Substitutions in an antibody Fv against a peptide synthetase carrier domain

The target was the carrier domain of nonribosomal peptide synthetase vlms from Lecanicillium sp.

Target sequence: APTTAMEKRLQNLFCQTLMLTPEEVGVNDSFFRIGGDSIAAMKLTAVARHQNLPVSAADIFRWPRLGDLAQELEQRH

Starting antibody Fv, numbered sequentially along each chain: VH: EVQLVQSGAEVKKPGSSVKVSCKASGGTFRTLRLSWVRQAPGQGLEWMGGIYAYFGVANYAQKFQGRVTITADESTSTAYMELSSLRSEDTAVYYCARVATYEFGSALDSWGQGTLVTVSS VL: NFMLTQPHSVSESPGKTVTISCTRSSGNIENYYVYWYQQRPGSAPTTVIYRGDKRPSGVPDRFSGSIDSSSNSASLTISGLKTEDEADYYCQSNDYFLAIRVFGGGTKLTVL

Predicted structure:
């Protein structure tokens, strides 16, 4: 289960984008494994932009596991 | 469990268009992701395109770009595939299928019964 | 785009084991999930393997899937063949970047 603030933010974004519930999205889930693709990735980045979270579609392809993506984004301060 | 029921068989002339419907029941239409797959007589399965019903965003196989339009109508829980400029090679059974999420990882896990479209002069 | 290549047909006797291959033309098959569908005559396809090696509820455990990275291929293996297994089998994979799906050409399985 997500524990950090960034992990919880990404869980929410995955849920909004893929029409899933929080119980269906964990730290070890891959965006693409649970149904994502480039269309969904671009929608996620658009939603994230409204939240002032600078994540790109390329980031999602490079770090598709939620926990890995969260770690990468946390390191970019 | 989502069930997909398609419109009936159609006979069309070359150059015309066909619009096949796919009505969903037993689930939440807004969250559905659908694919359209066709199969010509004696041939294999061919992916035509799909739609995210929630976003209203469709994507198409390159072969069909410009001739196919996939739409969804939430108020009737129905998706549509329209293929224009029909040719005899478009004679096929047309399927709609649900794209699974979560554990099943994007499998096409529920299929409509198929709609035969025959294109003849 | 990529292609998925399957043998046109395979056959084997009841009780024996058959393997149907599915070779990806470009991109490392390990990076993409592979799905297998069974289609009996006159029917819509049904899923027999998802995510490379998983079986949906109701699919016998004699159906199995595997990936071979060295040949860039996936395989569907059916052991203990029964006459009811006679069908067409399709592999399918995605290009997550282009958001498209690609089917293999299909394999007709005959149980002699």
């Amino acid at each position: 289960a997500p524990t950090t603030a960034m992990e919880k933010r990404l869980q929410n974004l995955f849920c909004q984008t893929l029409m899933l519930t929080p119980e269906e999205v964990g730290v070890n889930d891959s965006f693409f494994r649970i149904g994502g693709d480039s269309i969904a990735a671009m929608k996620l980045t658009a939603v994230a932009r409204h939240q002032n979270l600078p994540v790109s579609a390329a980031d999602i392809f490079r770090w598709p596991r939620l926990g890995d993506l969260a770690q990468e984004l946390e390191q970019r301060h | 469990e989502v069930q997909l029921v398609q419109s009936g068989a159609e006979v069309k002339k070359p150059g015309s268009s066909v619009k096949v419907s796919c009505k969903a029941s037993g689930g939440t239409f807004r969250t559905l992701r659908l694919s359209w797959v066709r199969q010509a007589p004696g041939q294999g399965l061919e992916w035509m395109g799909g739609i995210y019903a929630y976003f209203g965003v469709a994507n198409y196989a390159q072969k069909f770009q410009g001739r196919v339009t996939i739409t969804a109508d939430e108020s009737t829980s129905t998706a549509y595939m329209e293929l224009s400029s029909l040719r005899s090679e478009d004679t096929a059974v047309y399927y709609c299928a649900r794209v699974a999420t979560y554990e099943f990882g994007s499998a096409l896990d529920s299929w409509g019964q198929g709609t035969l479209v025959t294109v003849s002069s | 785009n990529f292609m998925l290549t399957q043998p046109h047909s395979v056959s084997e006797s009841p009780g024996k084991t058959v393997t149907i291959s599915c070779t990806r033309s470009s991109g490392n098959i390990e990076n993409y999930y592979v799905y297998w569908y069974q289609q009996r005559p006159g029917s819509a396809p049904t899923t027999v393997i998802y995510r490379g090696d998983k079986r949906p509820s109701g699919v016998p455990d004699r159906f199995s899937g595997s990936i071979d990275s060295s040949s860039n291929s996936a395989s569907l293996t059916i052991s203990g063949l029964k006459t009811e297994d006679e069908a067409d089998y399709y592999c399918q994979s995605n290009d997550y970047f282009l958001a498209i799906r690609v089917f293999g050409g299909g394999t007709k399985l005959t149980v002699l």

All structures and binding effects described here were predicted by a model, and experiments might show something different.

The first design changed heavy Tyr54 to Arg in CDR-H2, where the tyrosine rested against target Met19. Predicted affinity was lower than for the starting antibody, which remained the reference. The model could not place the variant with confidence, but a charged, flexible arginine was probably a poor substitute for an aromatic ring beside a nonpolar methionine.

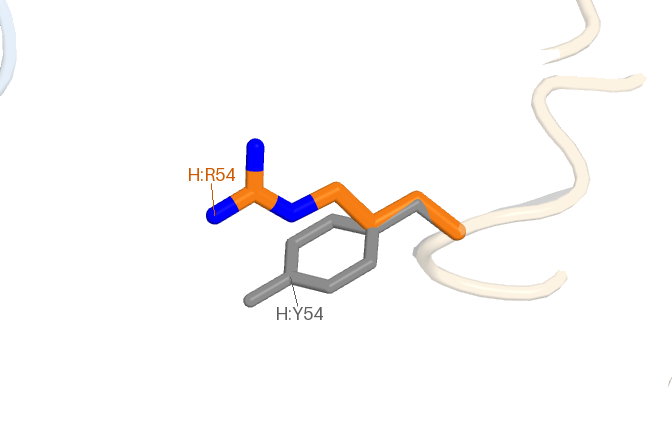
Heavy Tyr54 to Arg is shown with the old binder laid onto the new pose, in the close-up colours of gray for the old side chain, orange for the new and blue for any target residues. Throughout, dashed lines are the polar contacts of just the one model drawn; some don't hold up in repeat predictions, and the text doesn't count them.

Next, heavy Tyr102 to Gly removed a CDR-H3 ring that lay against target Glu24. Computed binding went up, and this design became the reference. The glycine only grazed target Leu20, so new packing did not explain the gain. The bulky ring may have crowded this spot, or glycine may have let the loop take a more suitable shape.

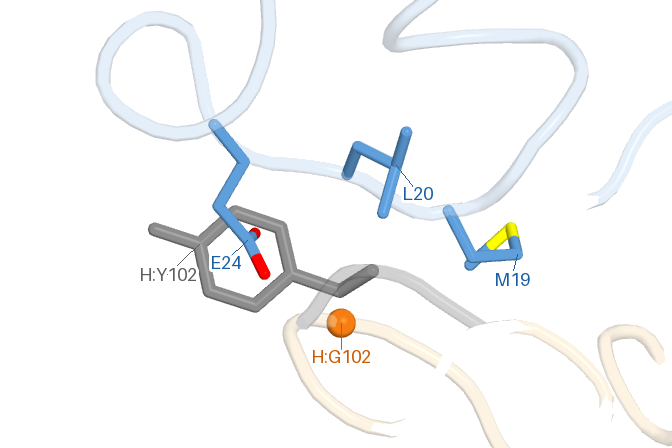
Heavy Tyr102 to Gly is overlaid near target Met19, Leu20 and Glu24.

Heavy Ser106 to Glu was then combined with light Asn31 to Asp. The serine, in CDR-H3, had no lasting contact with the target, while the asparagine, in CDR-L1, brushed target Arg33. The pair was predicted to be strongly deleterious and was dropped. No reliable pose emerged, leaving it unclear whether one new negative charge, both, or a change in loop shape was responsible.

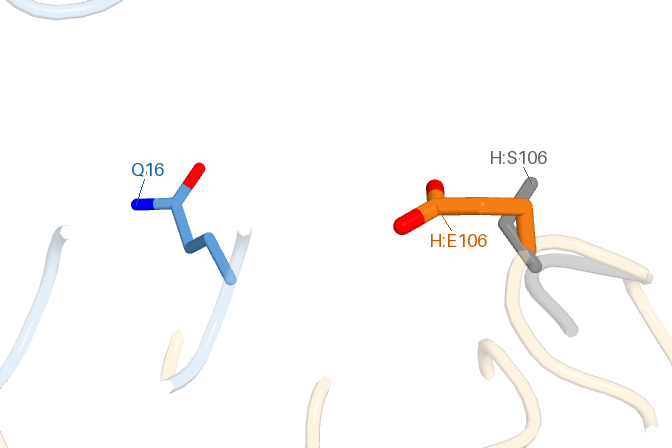
Heavy Ser106 to Glu is overlaid near target Gln16.

In CDR-L3, light Tyr96 to Glu replaced a residue that leaned on target Phe32 and shared a backbone-to-backbone hydrogen bond with target Ser38. By the model, this design was far less likely to bind than the reference. Its placement was uncertain. Glutamate could in principle have made the same backbone bond, so the likelier problem was the exchange of an aromatic ring for a charge beside the target phenylalanine.

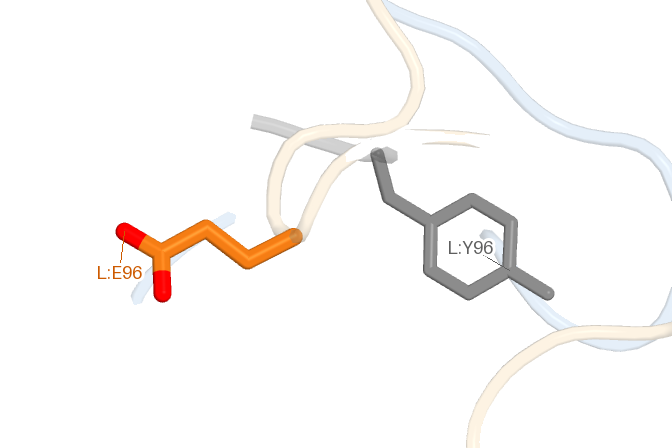
Light Tyr96 to Glu is shown with the old binder laid onto the new pose.

Heavy Thr101 to Asn altered a CDR-H3 residue with no consistent target contact. The substitution was predicted to be neutral, and the reference stood. Asparagine formed a hydrogen bond to the backbone of target Leu18 and sat against target Leu20. These contacts may have only repaid the cost of taking a polar amide out of water.

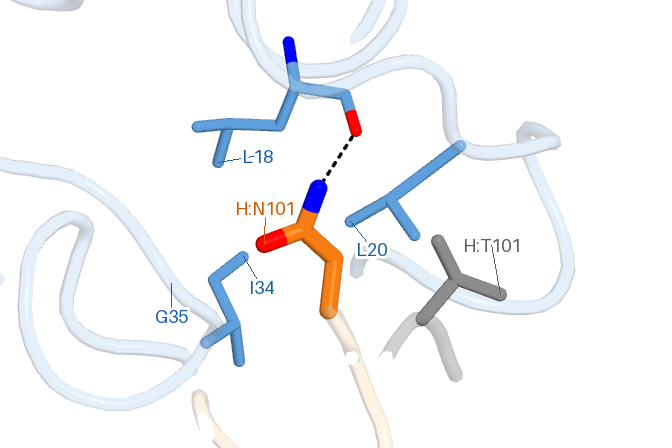
Heavy Thr101 to Asn is overlaid among target Leu18, Leu20, Ile34 and Gly35.

Light Leu98 to Ala shortened a CDR-L3 residue that just reached target Ser38. Computed binding stayed about level, and leucine was retained. Alanine kept the same marginal contact, suggesting that the rest of the leucine side chain contributed little.

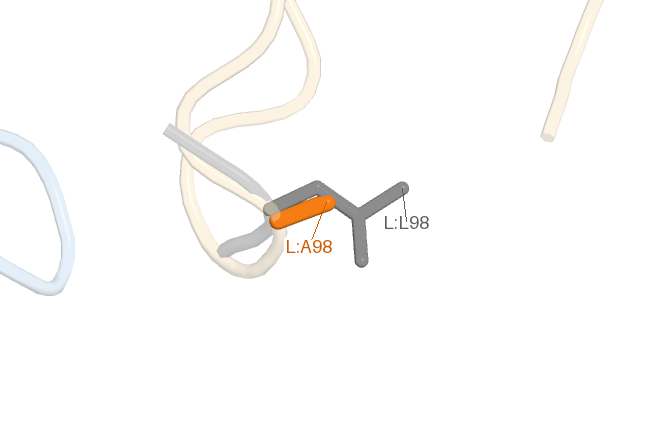
The close-up shows light Leu98 to Ala.

Another design paired heavy Gly105 to Pro with light Tyr33 to Asn. The CDR-H3 glycine lightly touched target Ile34, and the CDR-L1 tyrosine lay against target Arg33. Predicted affinity was much lower, so neither substitution was kept. There was no dependable pose to inspect. Proline could have distorted the loop, and asparagine could have given up useful packing, but the two effects could not be separated.

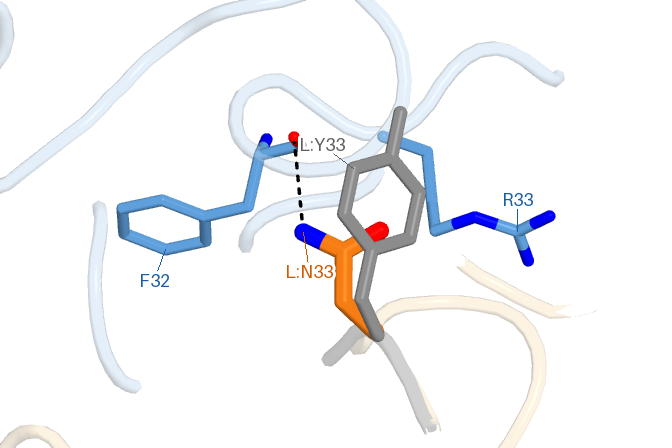
Light Tyr33 to Asn is overlaid near target Phe32 and Arg33.

Light Tyr33 to Asp, made alone, replaced that same ring beside target Arg33. This design was far superior by the score and became the reference, carrying heavy Gly102 with it. The aspartate stayed in contact with target Arg33 and added a salt bridge to it, while light Arg51 in CDR-L2 also came to rest against that arginine. Charge pairing was the likely source of the gain, since neither tyrosine nor the asparagine tried earlier could offer a negative charge.

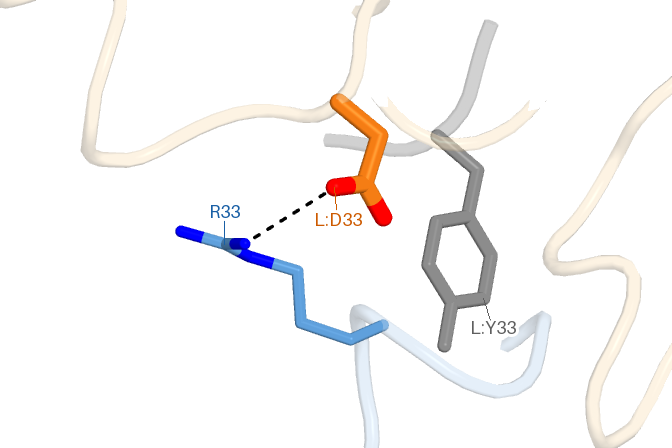
Light Tyr33 to Asp is shown with target Arg33.

Heavy Tyr54 to Thr was next made together with heavy Gly102 to Tyr. In the reference, heavy Tyr54 contacted target Met19, and heavy Gly102 now shared a backbone-to-backbone hydrogen bond with target Ile34. Computed binding went down, and the reference was unchanged. The threonine still met target Met19, while the restored tyrosine lay against target Leu20 and Glu24 but lacked the backbone bond. That fitted the earlier preference for glycine, although the smaller side chain at heavy position 54 may also have had a cost.

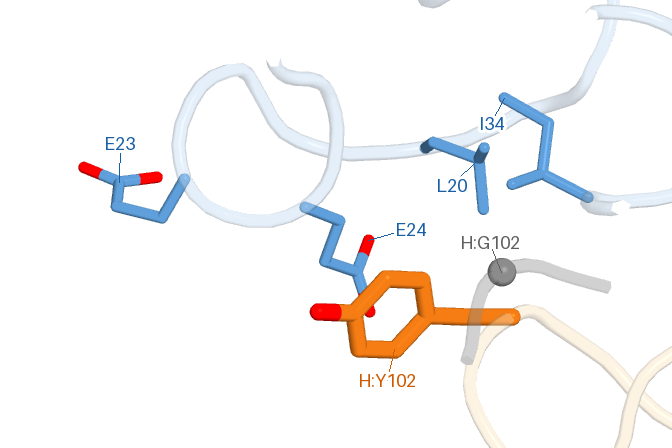
Heavy Gly102 to Tyr is shown with target Leu20, Glu23, Glu24 and Ile34.

Heavy Thr101 to Val swapped a hydroxyl for a methyl group on a residue that by now skimmed target Leu18, Leu20, Ile34 and Gly35. Predicted affinity was about the same, so the reference kept threonine. Valine settled against target Leu20, a reasonable nonpolar match that was apparently too small a change to matter alone.

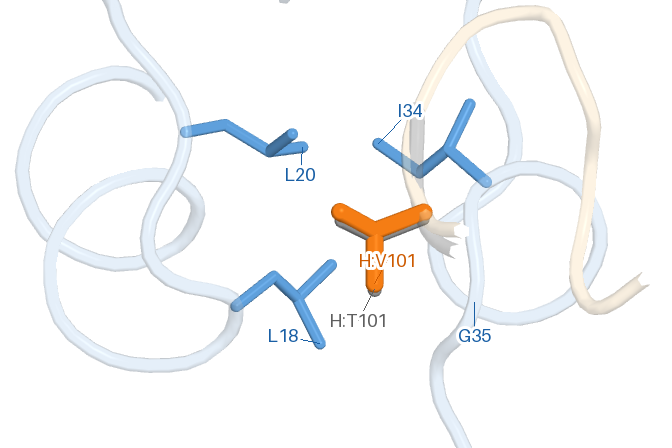
Heavy Thr101 to Val is shown among target Leu18, Leu20, Ile34 and Gly35.

The following design joined heavy Arg33 to Thr with light Tyr32 to Leu. Heavy Arg33, in CDR-H1, formed a salt bridge with target Asp37 and a hydrogen bond to the backbone of target Gly35. Light Tyr32, in CDR-L1, made only a glancing contact with the target's own Arg33. The model rated this design much less likely to bind, and it was set aside. It had no trustworthy pose. Loss of the heavy-chain arginine was a plausible cause, because threonine is short and uncharged, but neither substitution was tested alone.

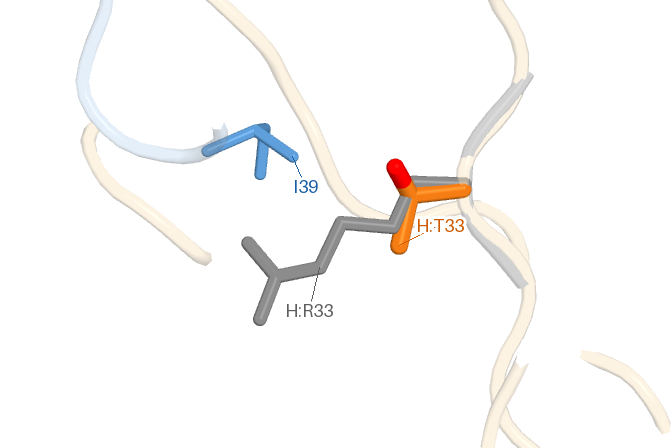
Heavy Arg33 to Thr is overlaid near target Ile39.

Heavy Tyr52 to Leu changed a CDR-H2 residue that hydrogen-bonded to target Asp37 and fitted against target Asp37, Ile39 and Ala40. By the score, the result was far inferior to the reference. Leucine held no stable contact with the target. Being nonpolar was evidently not enough, and the site seemed to need the tyrosine's reach, flat ring or hydroxyl.

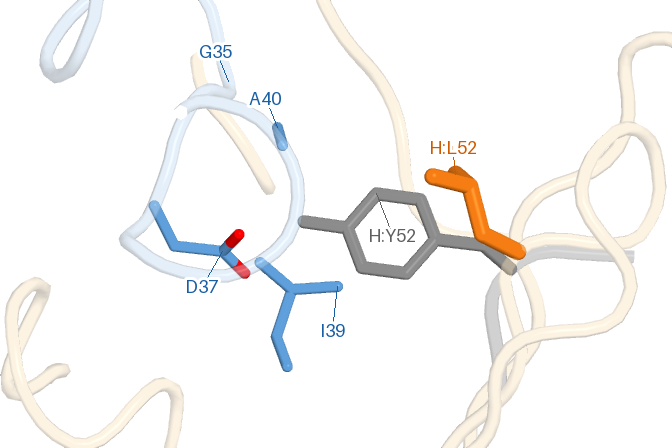
Heavy Tyr52 to Leu is shown with target Gly35, Asp37, Ile39 and Ala40.

In CDR-L1, light Glu30 to Tyr replaced a residue whose backbone hydrogen-bonded to target Arg33. The effect was predicted to be neutral, and glutamate stayed. Tyrosine made the same bond, probably because a main-chain contact depended little on the side chain here.

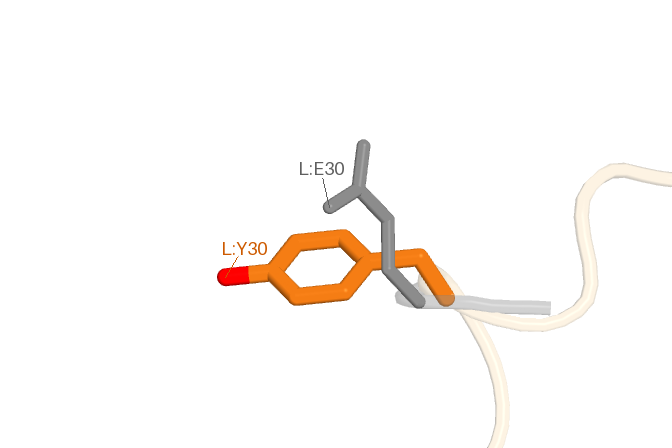
The close-up shows light Glu30 to Tyr.

Heavy Thr31 to Ser removed a methyl group from a CDR-H1 residue in contact with target Met19. Computed binding hardly moved, leaving the reference in place. Serine still touched the methionine, so the methyl appeared dispensable.

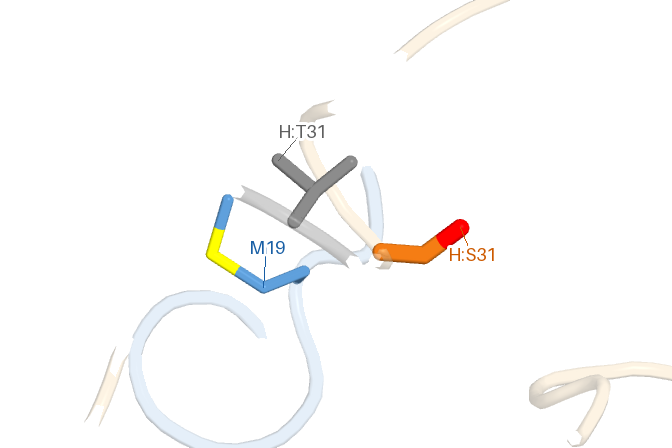
Heavy Thr31 to Ser is shown with target Met19.

Heavy Thr101 to Val was tried again, this time with heavy Ala107 to Leu, also in CDR-H3. The threonine had faint contacts with target Leu18, Leu20, Ile34 and Gly35, and the alanine had none that persisted. Together the substitutions were predicted to be beneficial, and both entered the reference. Valine pressed against target Leu20 and Gly35, whereas the new leucine made no regular target contact. Elsewhere, heavy Gly105 gained a backbone-to-backbone hydrogen bond with target Gly35, and light Tyr96 gained packing against target Arg33 as light Arg51 lost it. Since valine alone had been neutral on the same reference, the leucine seemed to matter, by itself or with valine. Its contacts did not explain how, but it may have helped position the loop.

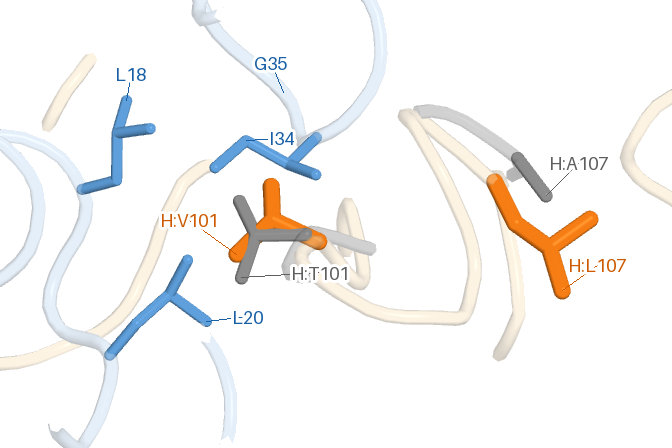
Heavy Thr101 to Val and heavy Ala107 to Leu are shown with target Leu18, Leu20, Ile34 and Gly35.

This design was the best overall, with predicted affinity far higher than at the start and a confidently modelled interface. It carried heavy Thr101 to Val, heavy Tyr102 to Gly, heavy Ala107 to Leu and light Tyr33 to Asp.

Final sequence: VH: EVQLVQSGAEVKKPGSSVKVSCKASGGTFRTLRLSWVRQAPGQGLEWMGGIYAYFGVANYAQKFQGRVTITADESTSTAYMELSSLRSEDTAVYYCARVAVGEFGSLLDSWGQGTLVTVSS VL: NFMLTQPHSVSESPGKTVTISCTRSSGNIENYDVYWYQQRPGSAPTTVIYRGDKRPSGVPDRFSGSIDSSSNSASLTISGLKTEDEADYYCQSNDYFLAIRVFGGGTKLTVL

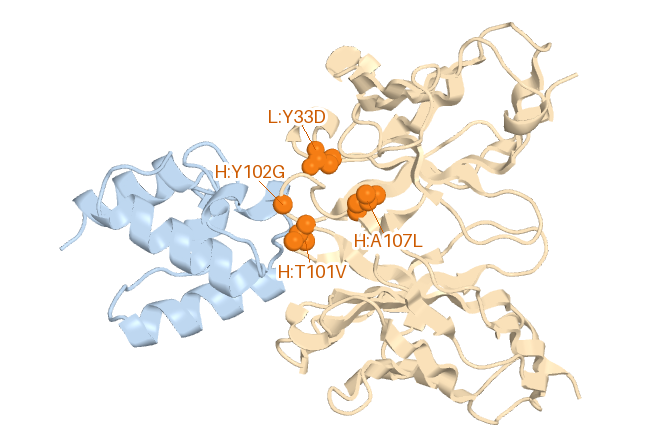
The whole final complex is shown with the target in pale blue, the binder in pale orange and the side chains that differ from the start as orange spheres.

Taken together, the predictions favored a binder that answered two charges on the target. Target Arg33 was best met by an aspartate at light position 33, supported by backbone hydrogen bonds from light residues 30 to 32. Target Asp37 was held by heavy Arg33 and heavy Tyr52, with the evidence most direct for the tyrosine. Aromatic rings were preferred to the charged replacements tried at heavy position 54, beside target Met19, and light position 96, beside target Phe32. Further packing came from heavy Phe55 on target Thr17 and Lys43, from heavy Val57, heavy Asn59 and light Ala99 on target Ile39, and from light Phe97 on target Phe61, although these positions were never varied.

In CDR-H3, the model favored a loop whose backbone could bond to target Ile34 and Gly35, with glycines at heavy positions 102 and 105 and the nonpolar pair of heavy Val101 and Leu107. Heavy position 31 and light positions 30 and 98 tolerated the substitutions tried. The predictions argued against a bulky ring at heavy position 102 and against giving up the tyrosines at heavy positions 52 and 54 or light position 96. Less certainly, because these changes came only in pairs, they also discouraged removing heavy Arg33, placing proline at heavy position 105, and adding acidic side chains at heavy position 106 and light position 31.